Changing a nanobody against UPF0235 protein D4R76_03440

The target is D4R76_03440, a UPF0235 family protein from Methylococcaceae, and the sequence shown may be just one domain of it. The site brings its N-terminal stretch together with a loop and helix near its C-terminus.

Target sequence: MIRPLDVLVFNIHVQPRASRDEVSGIHGGRIKIRITAPPVDGKANDHLTQFLASEFKVSKRQVVLISGETGRDKRFRIQDPLVIPMWLSDALRQGFIVASK

Starting nanobody: EVQLVESGGGLVQAGDSLRLSCTASGRTSSILVTAWFRQAPGKEREFVSVILWFNGATDYADSVRGRFSISADSAKNTVYLQMNSLKPEDTAVYYCAVANGLDLRRLPDPDFYDHWGQGTQVTVSS

A model of the two together, with the target as the first chain:
Amino acid sequence: MIRPLDVLVFNIHVQPRASRDEVSGIHGGRIKIRITAPPVDGKANDHLTQFLASEFKVSKRQVVLISGETGRDKRFRIQDPLVIPMWLSDALRQGFIVASK
Amino acid sequence: EVQLVESGGGLVQAGDSLRLSCTASGRTSSILVTAWFRQAPGKEREFVSVILWFNGATDYADSVRGRFSISADSAKNTVYLQMNSLKPEDTAVYYCAVANGLDLRRLPDPDFYDHWGQGTQVTVSS
Repeated sequence: MIRPLDVLVFNIHVQPRASRDEVSGIHGGRIKIRITAPPVDGKANDHLTQFLASEFKVSKRQVVLISGETGRDKRFRIQDPLVIPMWLSDALRQGFIVASK
Repeated sequence: EVQLVESGGGLVQAGDSLRLSCTASGRTSSILVTAWFRQAPGKEREFVSVILWFNGATDYADSVRGRFSISADSAKNTVYLQMNSLKPEDTAVYYCAVANGLDLRRLPDPDFYDHWGQGTQVTVSS
């Protein structure tokens, strides 16, 4: 089986209460993501987990919040991603993403 | 648009080595993956090897594992395929291919790839 990559780890800066969910760029080594969810503990994290699961074509249990549970700066791990979204390309090229087997 | 040019093919004897090159030009900034495929007469295009540009990870078809090695030189936008211990069954046209996205399930699938070179012939005599 051809599978050169099992794990992605990256940092996010989240902006809650946006008009739509979107990746808005990269700043300071963090991927900026706007989400519609309010900045209430748990709701933003659940919304972000769902957004990332959809983008990488994985289940929610494959999206793990590693740090930043109560802040806007968060670190996520994606286990066994099926696809890599196009918006991750620049972050991958700049070395802001930990990508390993 | 991306253009790919393969080079380095030729006629060699069994046991010899060759190194193929695949140089990309044009809009190369979106390339995340480069793969080599090959096609022998009367056969379907088959996966040979893949490299991920961002972390250097590689993988190989079982038929070439241990004999072939893929590498990249980002400064030259070039991917190499070092082919050692060549056998007559390695005879084929070799193609490099790239994709604008990355679907890890489809790396060995020729239909996943968006841009292809014209190919370079490798012929291994017995």

Numbering is sequential along each chain, not by an antibody scheme. Every structure and binding outcome here is computed; none is measured. Each candidate changes the working design, the best nanobody so far, and is compared with it.

1. Problem: Determine whether changing Leu104 to Val and Asp114 to Ser raises, retains or lowers predicted binding. Solution: It raises it, and both changes are kept. In CDR3, valine gives up leucine's packing on target Leu5 and Pro81 but preserves the backbone hydrogen bond to target Leu82. Binder Thr28 and Trp53 gain contacts with target Arg93. A shorter side chain may let the nanobody settle better, though the lost charge at 114, which has no steady contact, could also matter.

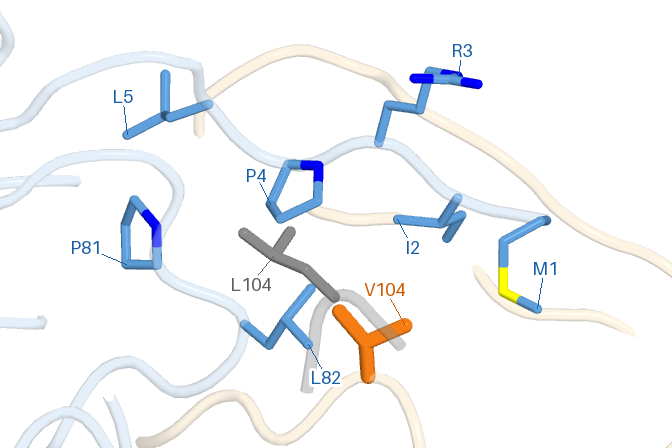
Leu104 to Val near target Leu5, Pro81 and Leu82, with the old side chain gray, the new one orange and target residues blue. These views use one predicted model apiece and draw its polar contacts as dashes; a bond that most other predictions lack is treated as absent in the text.

2. Problem: True or false: Leu32 to Asp weakens predicted binding. Solution: True, so leucine stays. This CDR1 residue packs against target Ile84, Ser89 and Leu92. Aspartate instead forms a salt bridge with target Arg93, and the pose shifts. The ion pair apparently cannot repay the loss of nonpolar packing.

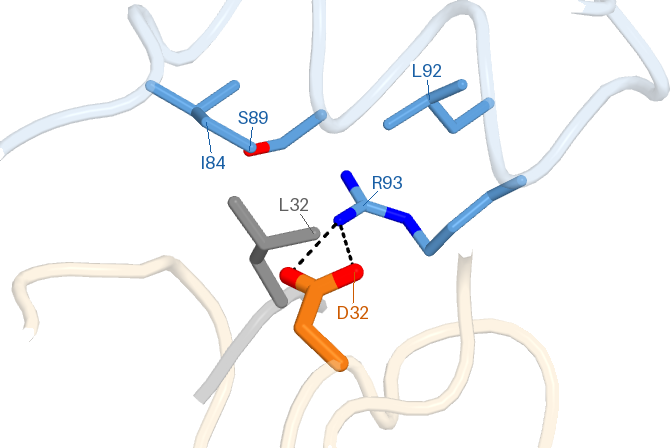
Leu32 to Asp beside target Ile84, Ser89, Leu92 and Arg93.

3. Problem: Suppose Ile31 becomes Val. What happens to binding? Solution: Little change is expected, and isoleucine remains. Both residues hydrogen-bond to target Arg93 through their backbone, which probably explains why one carbon less in this CDR1 side chain hardly matters.

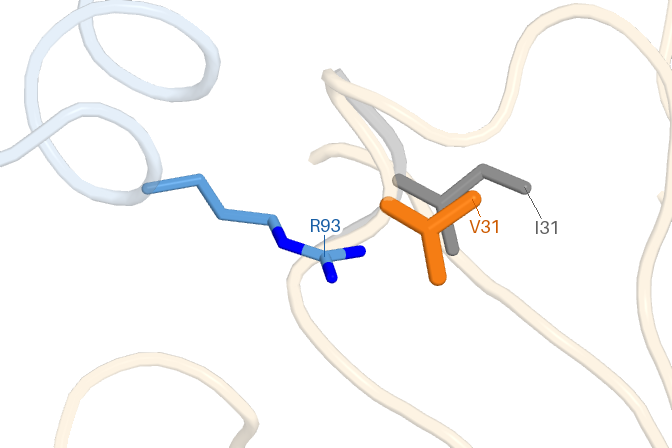
Ile31 to Val beside target Arg93.

4. Problem: Would Leu32 to Phe with Trp53 to Tyr hurt the nanobody's grip? Solution: Yes, predicted binding weakens, and neither is kept. Phenylalanine meets the same target residues as leucine, and tyrosine in CDR2 still lies against target Arg93. Binder Ser29, however, loses its hydrogen bond to target Asp90. The new shapes may fit less well, but the contacts single out neither change.

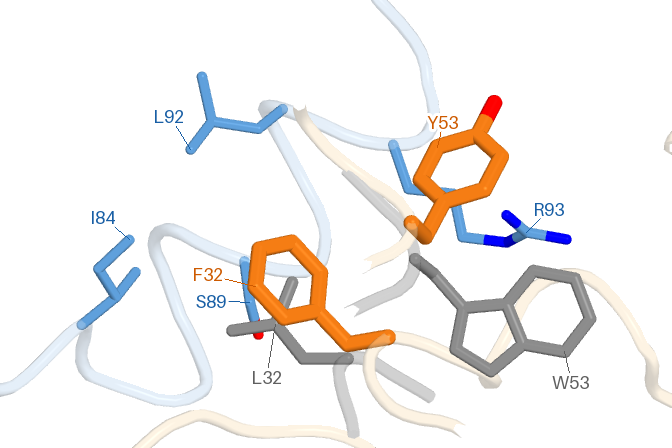
Leu32 to Phe and Trp53 to Tyr with target Ile84, Ser89, Leu92 and Arg93.

5. Problem: Determine whether a candidate with Val104 to Ala and Asp111 to Asn exceeds, matches or falls short of the working design. Solution: It exceeds it in predicted binding, and both changes carry forward. Alanine keeps the backbone bond to target Leu82 and now packs on that residue and Pro4, while binder Arg105 reaches target Met1. A small side chain seems to allow a closer approach. Again an aspartate without steady contact disappears too, so the credit cannot be divided.

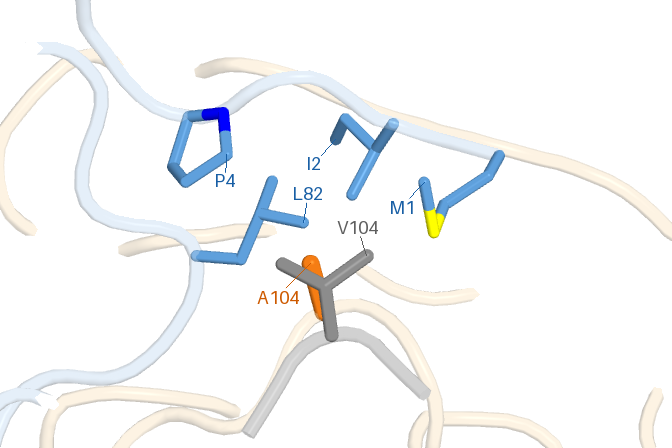
Val104 to Ala among target Met1, Ile2, Pro4 and Leu82.

6. Problem: True or false: Ile31 to Leu with Phe54 to Thr makes a weaker binder. Solution: True in the prediction, so both are dropped. Position 31 keeps its backbone bond. In CDR2, Phe54 spans target Leu5, Ile84 and Leu92, whereas threonine packs only on Leu5 and hydrogen-bonds to the backbone of target Pro4. Uncovering this hydrophobic patch is the likelier cost.

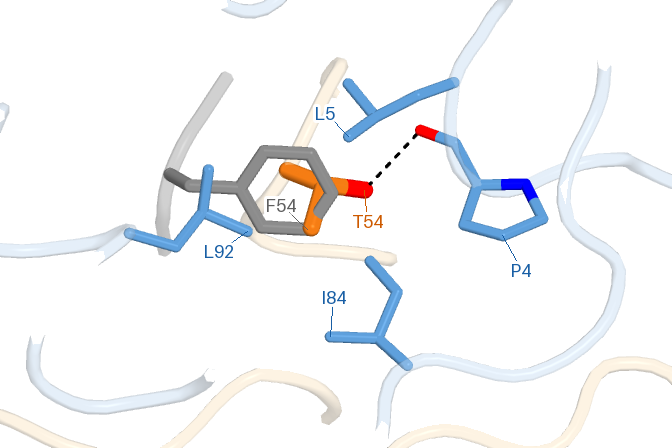
Phe54 to Thr near target Pro4, Leu5, Ile84 and Leu92.

7. Problem: Suppose Ser29 becomes Gly and Arg105 becomes Pro. What follows? Solution: Predicted binding falls sharply, and the pair is discarded. Ser29 hydrogen-bonds to target Asp90 and Arg105 packs on target Met1, but the candidate cannot be placed reliably. Glycine removes a hydroxyl and proline restricts the CDR3 backbone; either might be responsible.

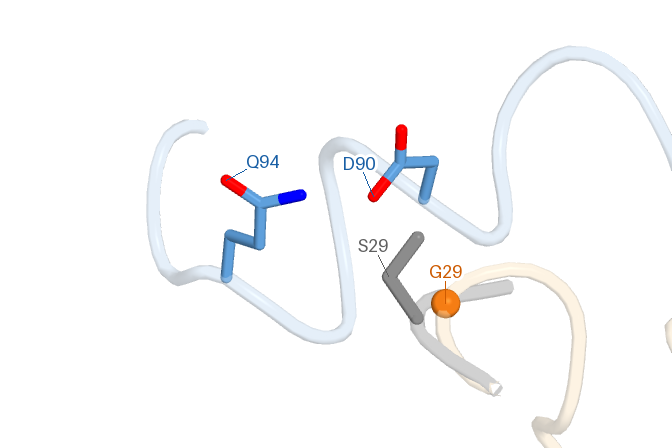
Ser29 to Gly, laid onto the earlier design's pose, near target Asp90 and Gln94.

8. Problem: Would Phe54 to Asn with Leu102 to Asn loosen the grip? Solution: Yes, greatly by prediction, and neither stays. No dependable pose emerges. Phe54 covers the hydrophobic patch, and Leu102 in CDR3 packs on target Pro4 and Ile84 while pairing backbones with the latter. Two polar amides probably suit this greasy surface poorly.

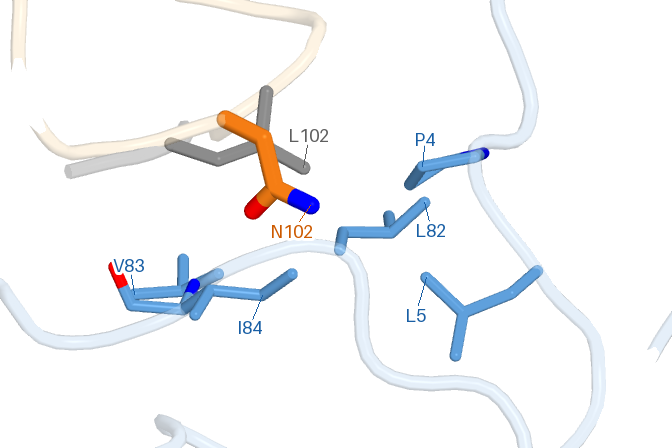
Leu102 to Asn, laid onto the earlier design's pose, near target Pro4, Leu5 and Ile84.

9. Problem: Determine whether Ala57 to Leu strengthens, preserves or weakens predicted binding. Solution: It strengthens it, and Leu57 joins the working design. In CDR2, alanine packs only on target Ile2, while leucine also reaches target Lys101. Binder Asp59 and Leu107 gain packing on Ile2 as Leu52 loses it. This lone change earns the credit, probably by burying more nonpolar surface.

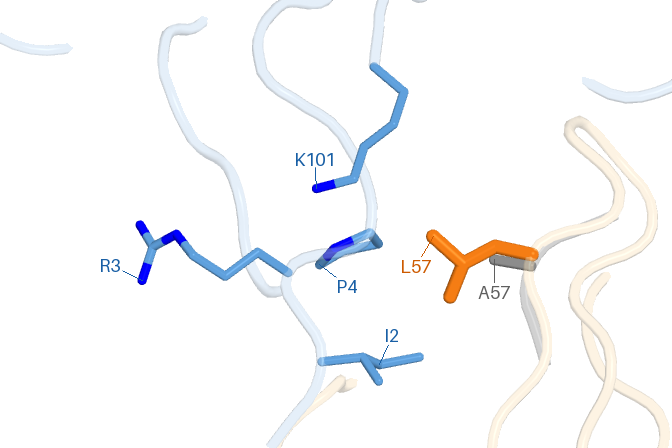
Ala57 to Leu with target Ile2, Arg3, Pro4 and Lys101.

10. Problem: True or false: Ser30 to Arg with Leu57 to Trp lowers predicted affinity. Solution: True, by a wide margin, so both are set aside. Tryptophan leaves target Ile2 and Lys101 for the stretch from Arg3 to Asp6, and arginine trades serine's backbone bond to target Asp90 for contacts with Arg93. The pose shifts, and binder Thr28, Ser29 and Ile31 lose hydrogen bonds. The added bulk seems to win new contacts at the expense of better ones.

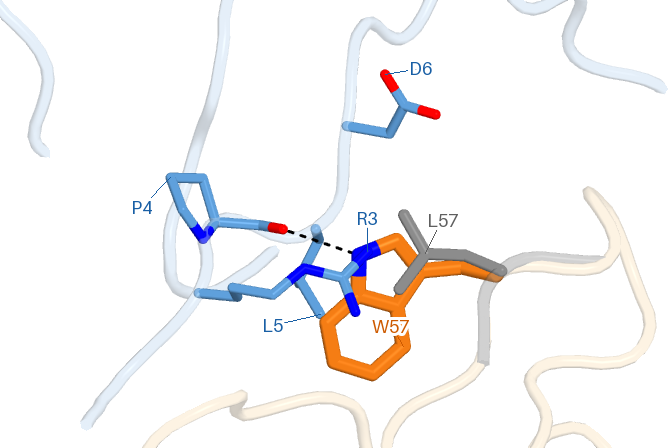
Leu57 to Trp, with the old binder laid onto the new pose, beside target Arg3, Pro4, Leu5 and Asp6.

11. Problem: Suppose Phe54 becomes Val and Asn100 becomes Trp. How does binding respond? Solution: It is expected to weaken greatly, and neither is adopted. Valine packs on target Leu5 and Leu92 but no longer on Ile84. In CDR3, tryptophan repeats asparagine's packing on target Met86 and its backbone bond to Ser89. An underfilled patch is a plausible cause, as is crowding at 100.

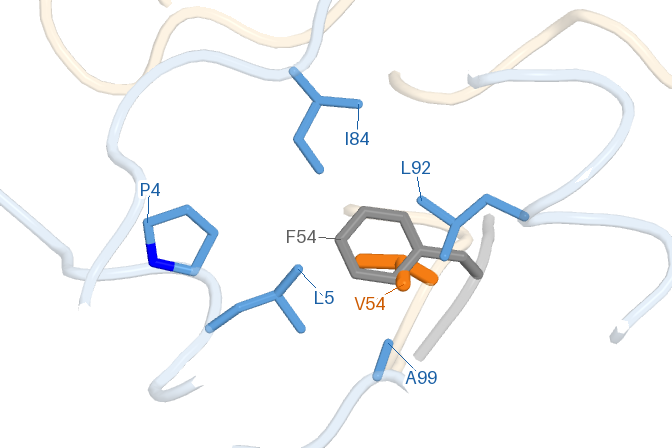
Phe54 to Val near target Leu5, Ile84 and Leu92.

12. Problem: Would Leu32 to Phe with Asn100 to Glu harm binding? Solution: Yes, the predicted loss is large, and both are left behind. Each position keeps its partners, yet binder Ser29 and Ser30 lose their bonds to target Asp90, and Thr28 its bond to target Arg93. The ring may displace CDR1, or the new charge may sit badly by the helix.

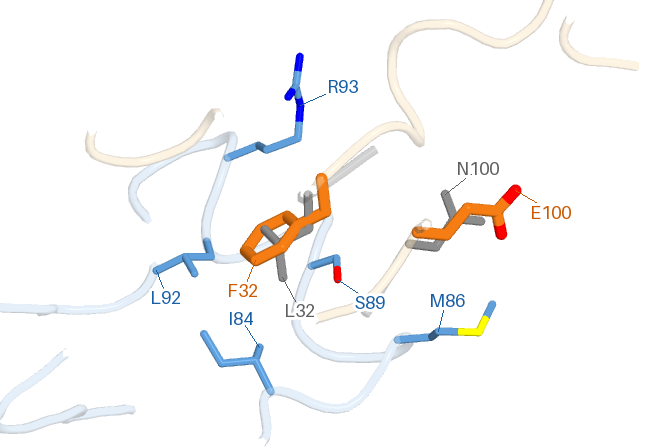
Leu32 to Phe and Asn100 to Glu with target Ile84, Met86, Ser89 and Leu92.

13. Problem: Determine whether Ser29 to Arg with Leu57 to Asn exceeds, retains or falls short of the working design's binding. Solution: It is predicted to fall short and goes no further. Arginine turns the hydrogen bond with target Asp90 into a salt bridge, but binder Ser30 loses its bond there. Asparagine only grazes target Ile2, Arg3 and Pro4, so the loss of leucine's packing may outweigh the ion pair.

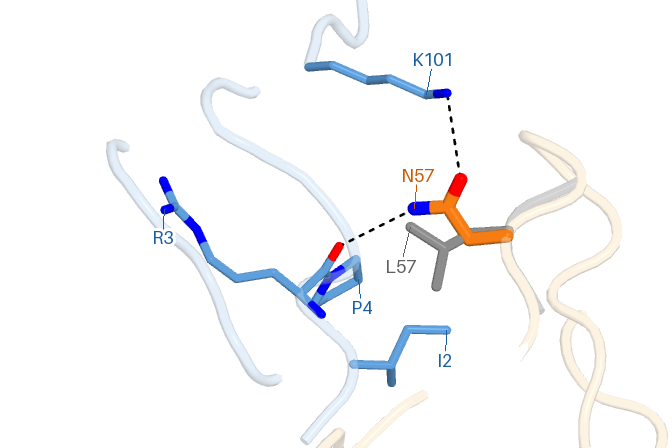
Leu57 to Asn near target Ile2, Arg3, Pro4 and Lys101.

14. Problem: True or false: Leu57 to Val with Arg105 to Gly weakens the modelled binding. Solution: True, severely, and neither is retained. The candidate finds no convincing position on the target. Valine has less reach toward target Ile2 and Lys101, while glycine removes the side chain lying on target Met1 and Leu82 and may slacken CDR3. Their shares are unknown.

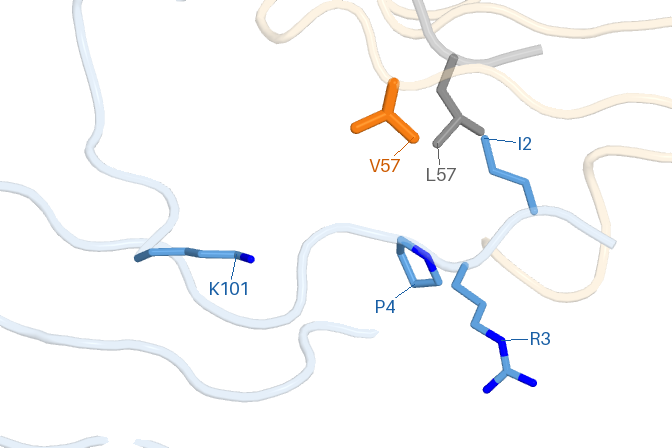
Leu57 to Val beside target Ile2, Pro4 and Lys101.

15. Problem: Suppose Leu102 becomes Tyr and Leu107 becomes Phe. What happens? Solution: Predicted binding holds about steady, so the leucines remain. Tyrosine keeps leucine's contacts and adds target Leu5, Leu82 and Val83, while phenylalanine extends from target Ile2 to Pro4. But the pose shifts and CDR1 loses its bonds to target Asp90, perhaps cancelling the extra CDR3 packing.

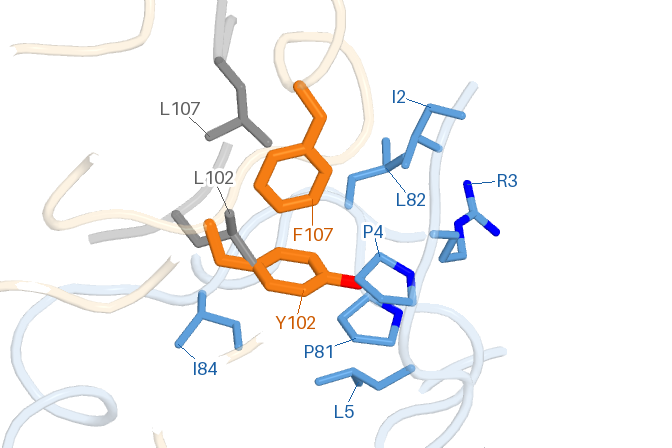
Leu102 to Tyr and Leu107 to Phe with target Ile2, Pro4, Leu5, Leu82 and Ile84.

16. Problem: Would Ser30 to Thr with Asp59 to Glu hurt the grip? Solution: Yes, predicted binding drops steeply, and both are rejected. Threonine loses serine's backbone bond to target Asp90, binder Ser29 loses its bond too, and glutamate in CDR2 only brushes target Ile2, where aspartate packs. Each change adds just one carbon, suggesting a tight fit at one or both positions.

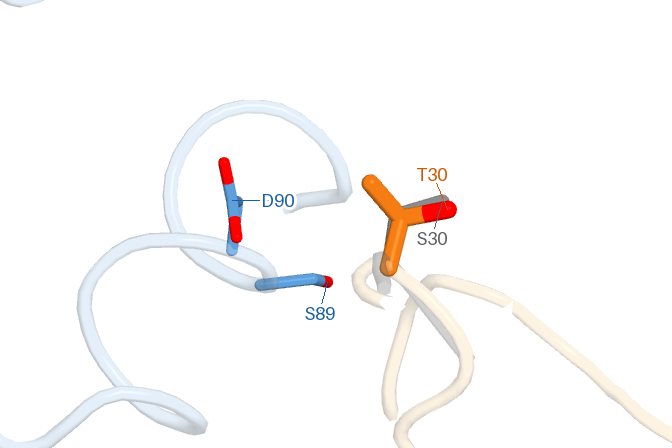
Ser30 to Thr beside target Ser89 and Asp90.

17. Problem: Determine whether Trp53 to Arg with Leu102 to Val improves, maintains or reduces predicted binding. Solution: It reduces it, and the working design stands. Valine preserves leucine's contacts with target Pro4 and Ile84. Arginine, though, replaces a ring packed against target Arg93 with a like charge, and CDR1 loses bonds to Arg93 and Asp90. Repulsion is the likelier explanation.

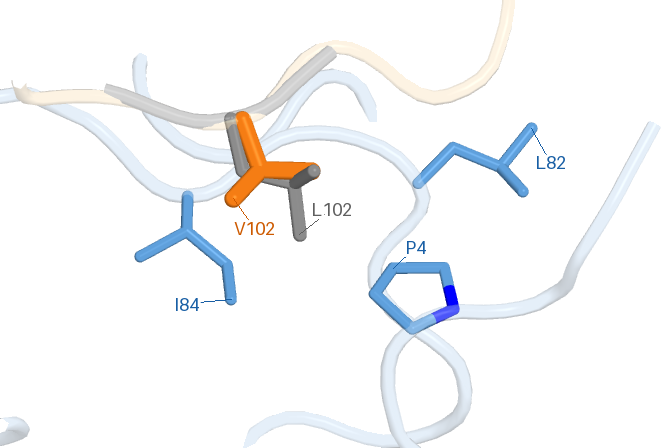
Leu102 to Val among target Pro4, Leu82 and Ile84.

18. Problem: True or false: Ile31 to Asp with Asp103 to His makes binding weaker. Solution: True, far weaker by prediction, so neither is taken up. Ile31 bonds to target Arg93 through its backbone, and Asp103 in CDR3 packs on target Val83. Both changes alter charge and shape, but with no trustworthy pose the cause stays open.

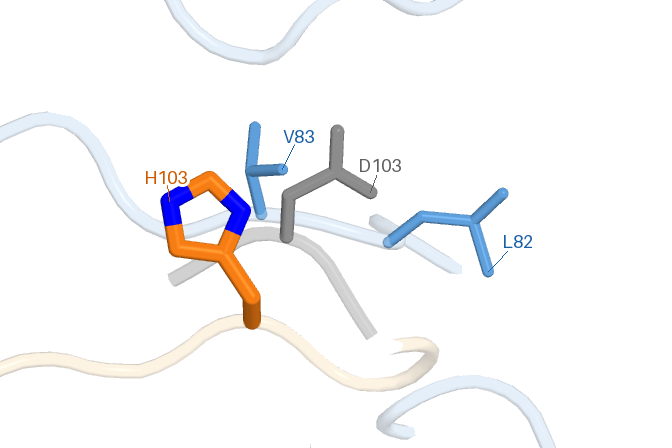
Asp103 to His near target Leu82 and Val83.

19. Problem: Suppose Ser30 becomes Glu and Leu32 becomes Phe. What becomes of binding? Solution: A large loss is predicted, and both are dropped. Glutamate gives up the backbone bond to target Asp90 and scarcely meets Arg93. Phenylalanine keeps leucine's partners, but binder Thr28, Ser29 and Ile31 lose their original hydrogen bonds. Repulsion from Asp90, the larger ring, or both may unsettle CDR1.

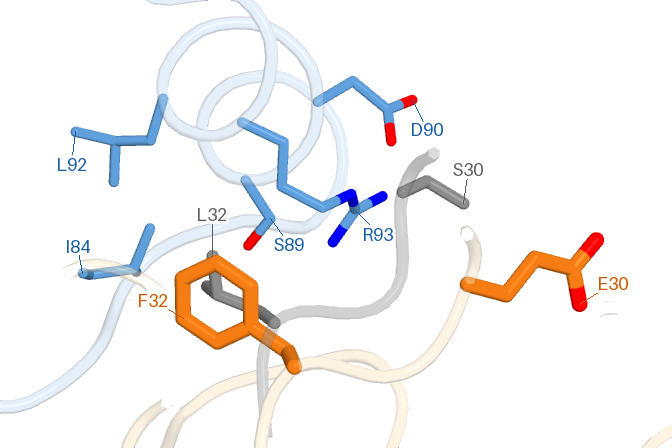
Leu32 to Phe and Ser30 to Glu with target Ile84, Ser89, Asp90, Leu92 and Arg93.

The best design overall is candidate 9, carrying Ala57 to Leu, Leu104 to Ala, Asp111 to Asn and Asp114 to Ser. It is predicted to bind far better than the starting nanobody, with moderate confidence in the modelled interface.

Final nanobody: EVQLVESGGGLVQAGDSLRLSCTASGRTSSILVTAWFRQAPGKEREFVSVILWFNGLTDYADSVRGRFSISADSAKNTVYLQMNSLKPEDTAVYYCAVANGLDARRLPDPNFYSHWGQGTQVTVSS

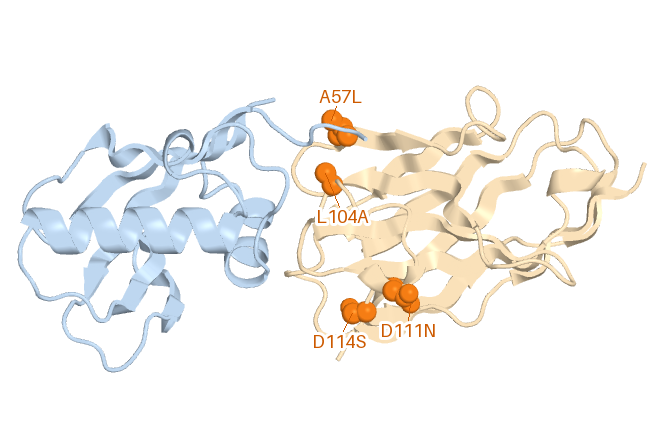
The final complex, with the target pale blue, the binder pale orange and side chains that differ from the start as orange spheres.

For this target, the predictions favor well-fitted nonpolar side chains held in place by hydrogen bonds. Binder Leu32, Phe54 and Leu102 cover the surface formed by target Pro4, Leu5, Ile84 and Leu92, and Leu57 reaches target Ile2 and Lys101. CDR3 pairs its backbone with target Leu82 and Ile84, with a small residue preferred at 104 and Arg105 alongside. In CDR1, small serines at 29 and 30 bond to target Asp90, while target Arg93 takes backbone bonds from binder Thr28 and Ile31 and packing from Trp53.

The predictions discourage a charge or ring at binder position 32, smaller or polar residues at 54, a positive charge at 53, larger residues at 30, and glycine or proline at 105. Only leucine at 32 and 57 and the tolerance of valine at 31 rest on single changes; the other preferences are inferred from pairs. Extra contacts and salt bridges bring no predicted gain here when existing packing or the CDR1 hydrogen bonds are lost with them.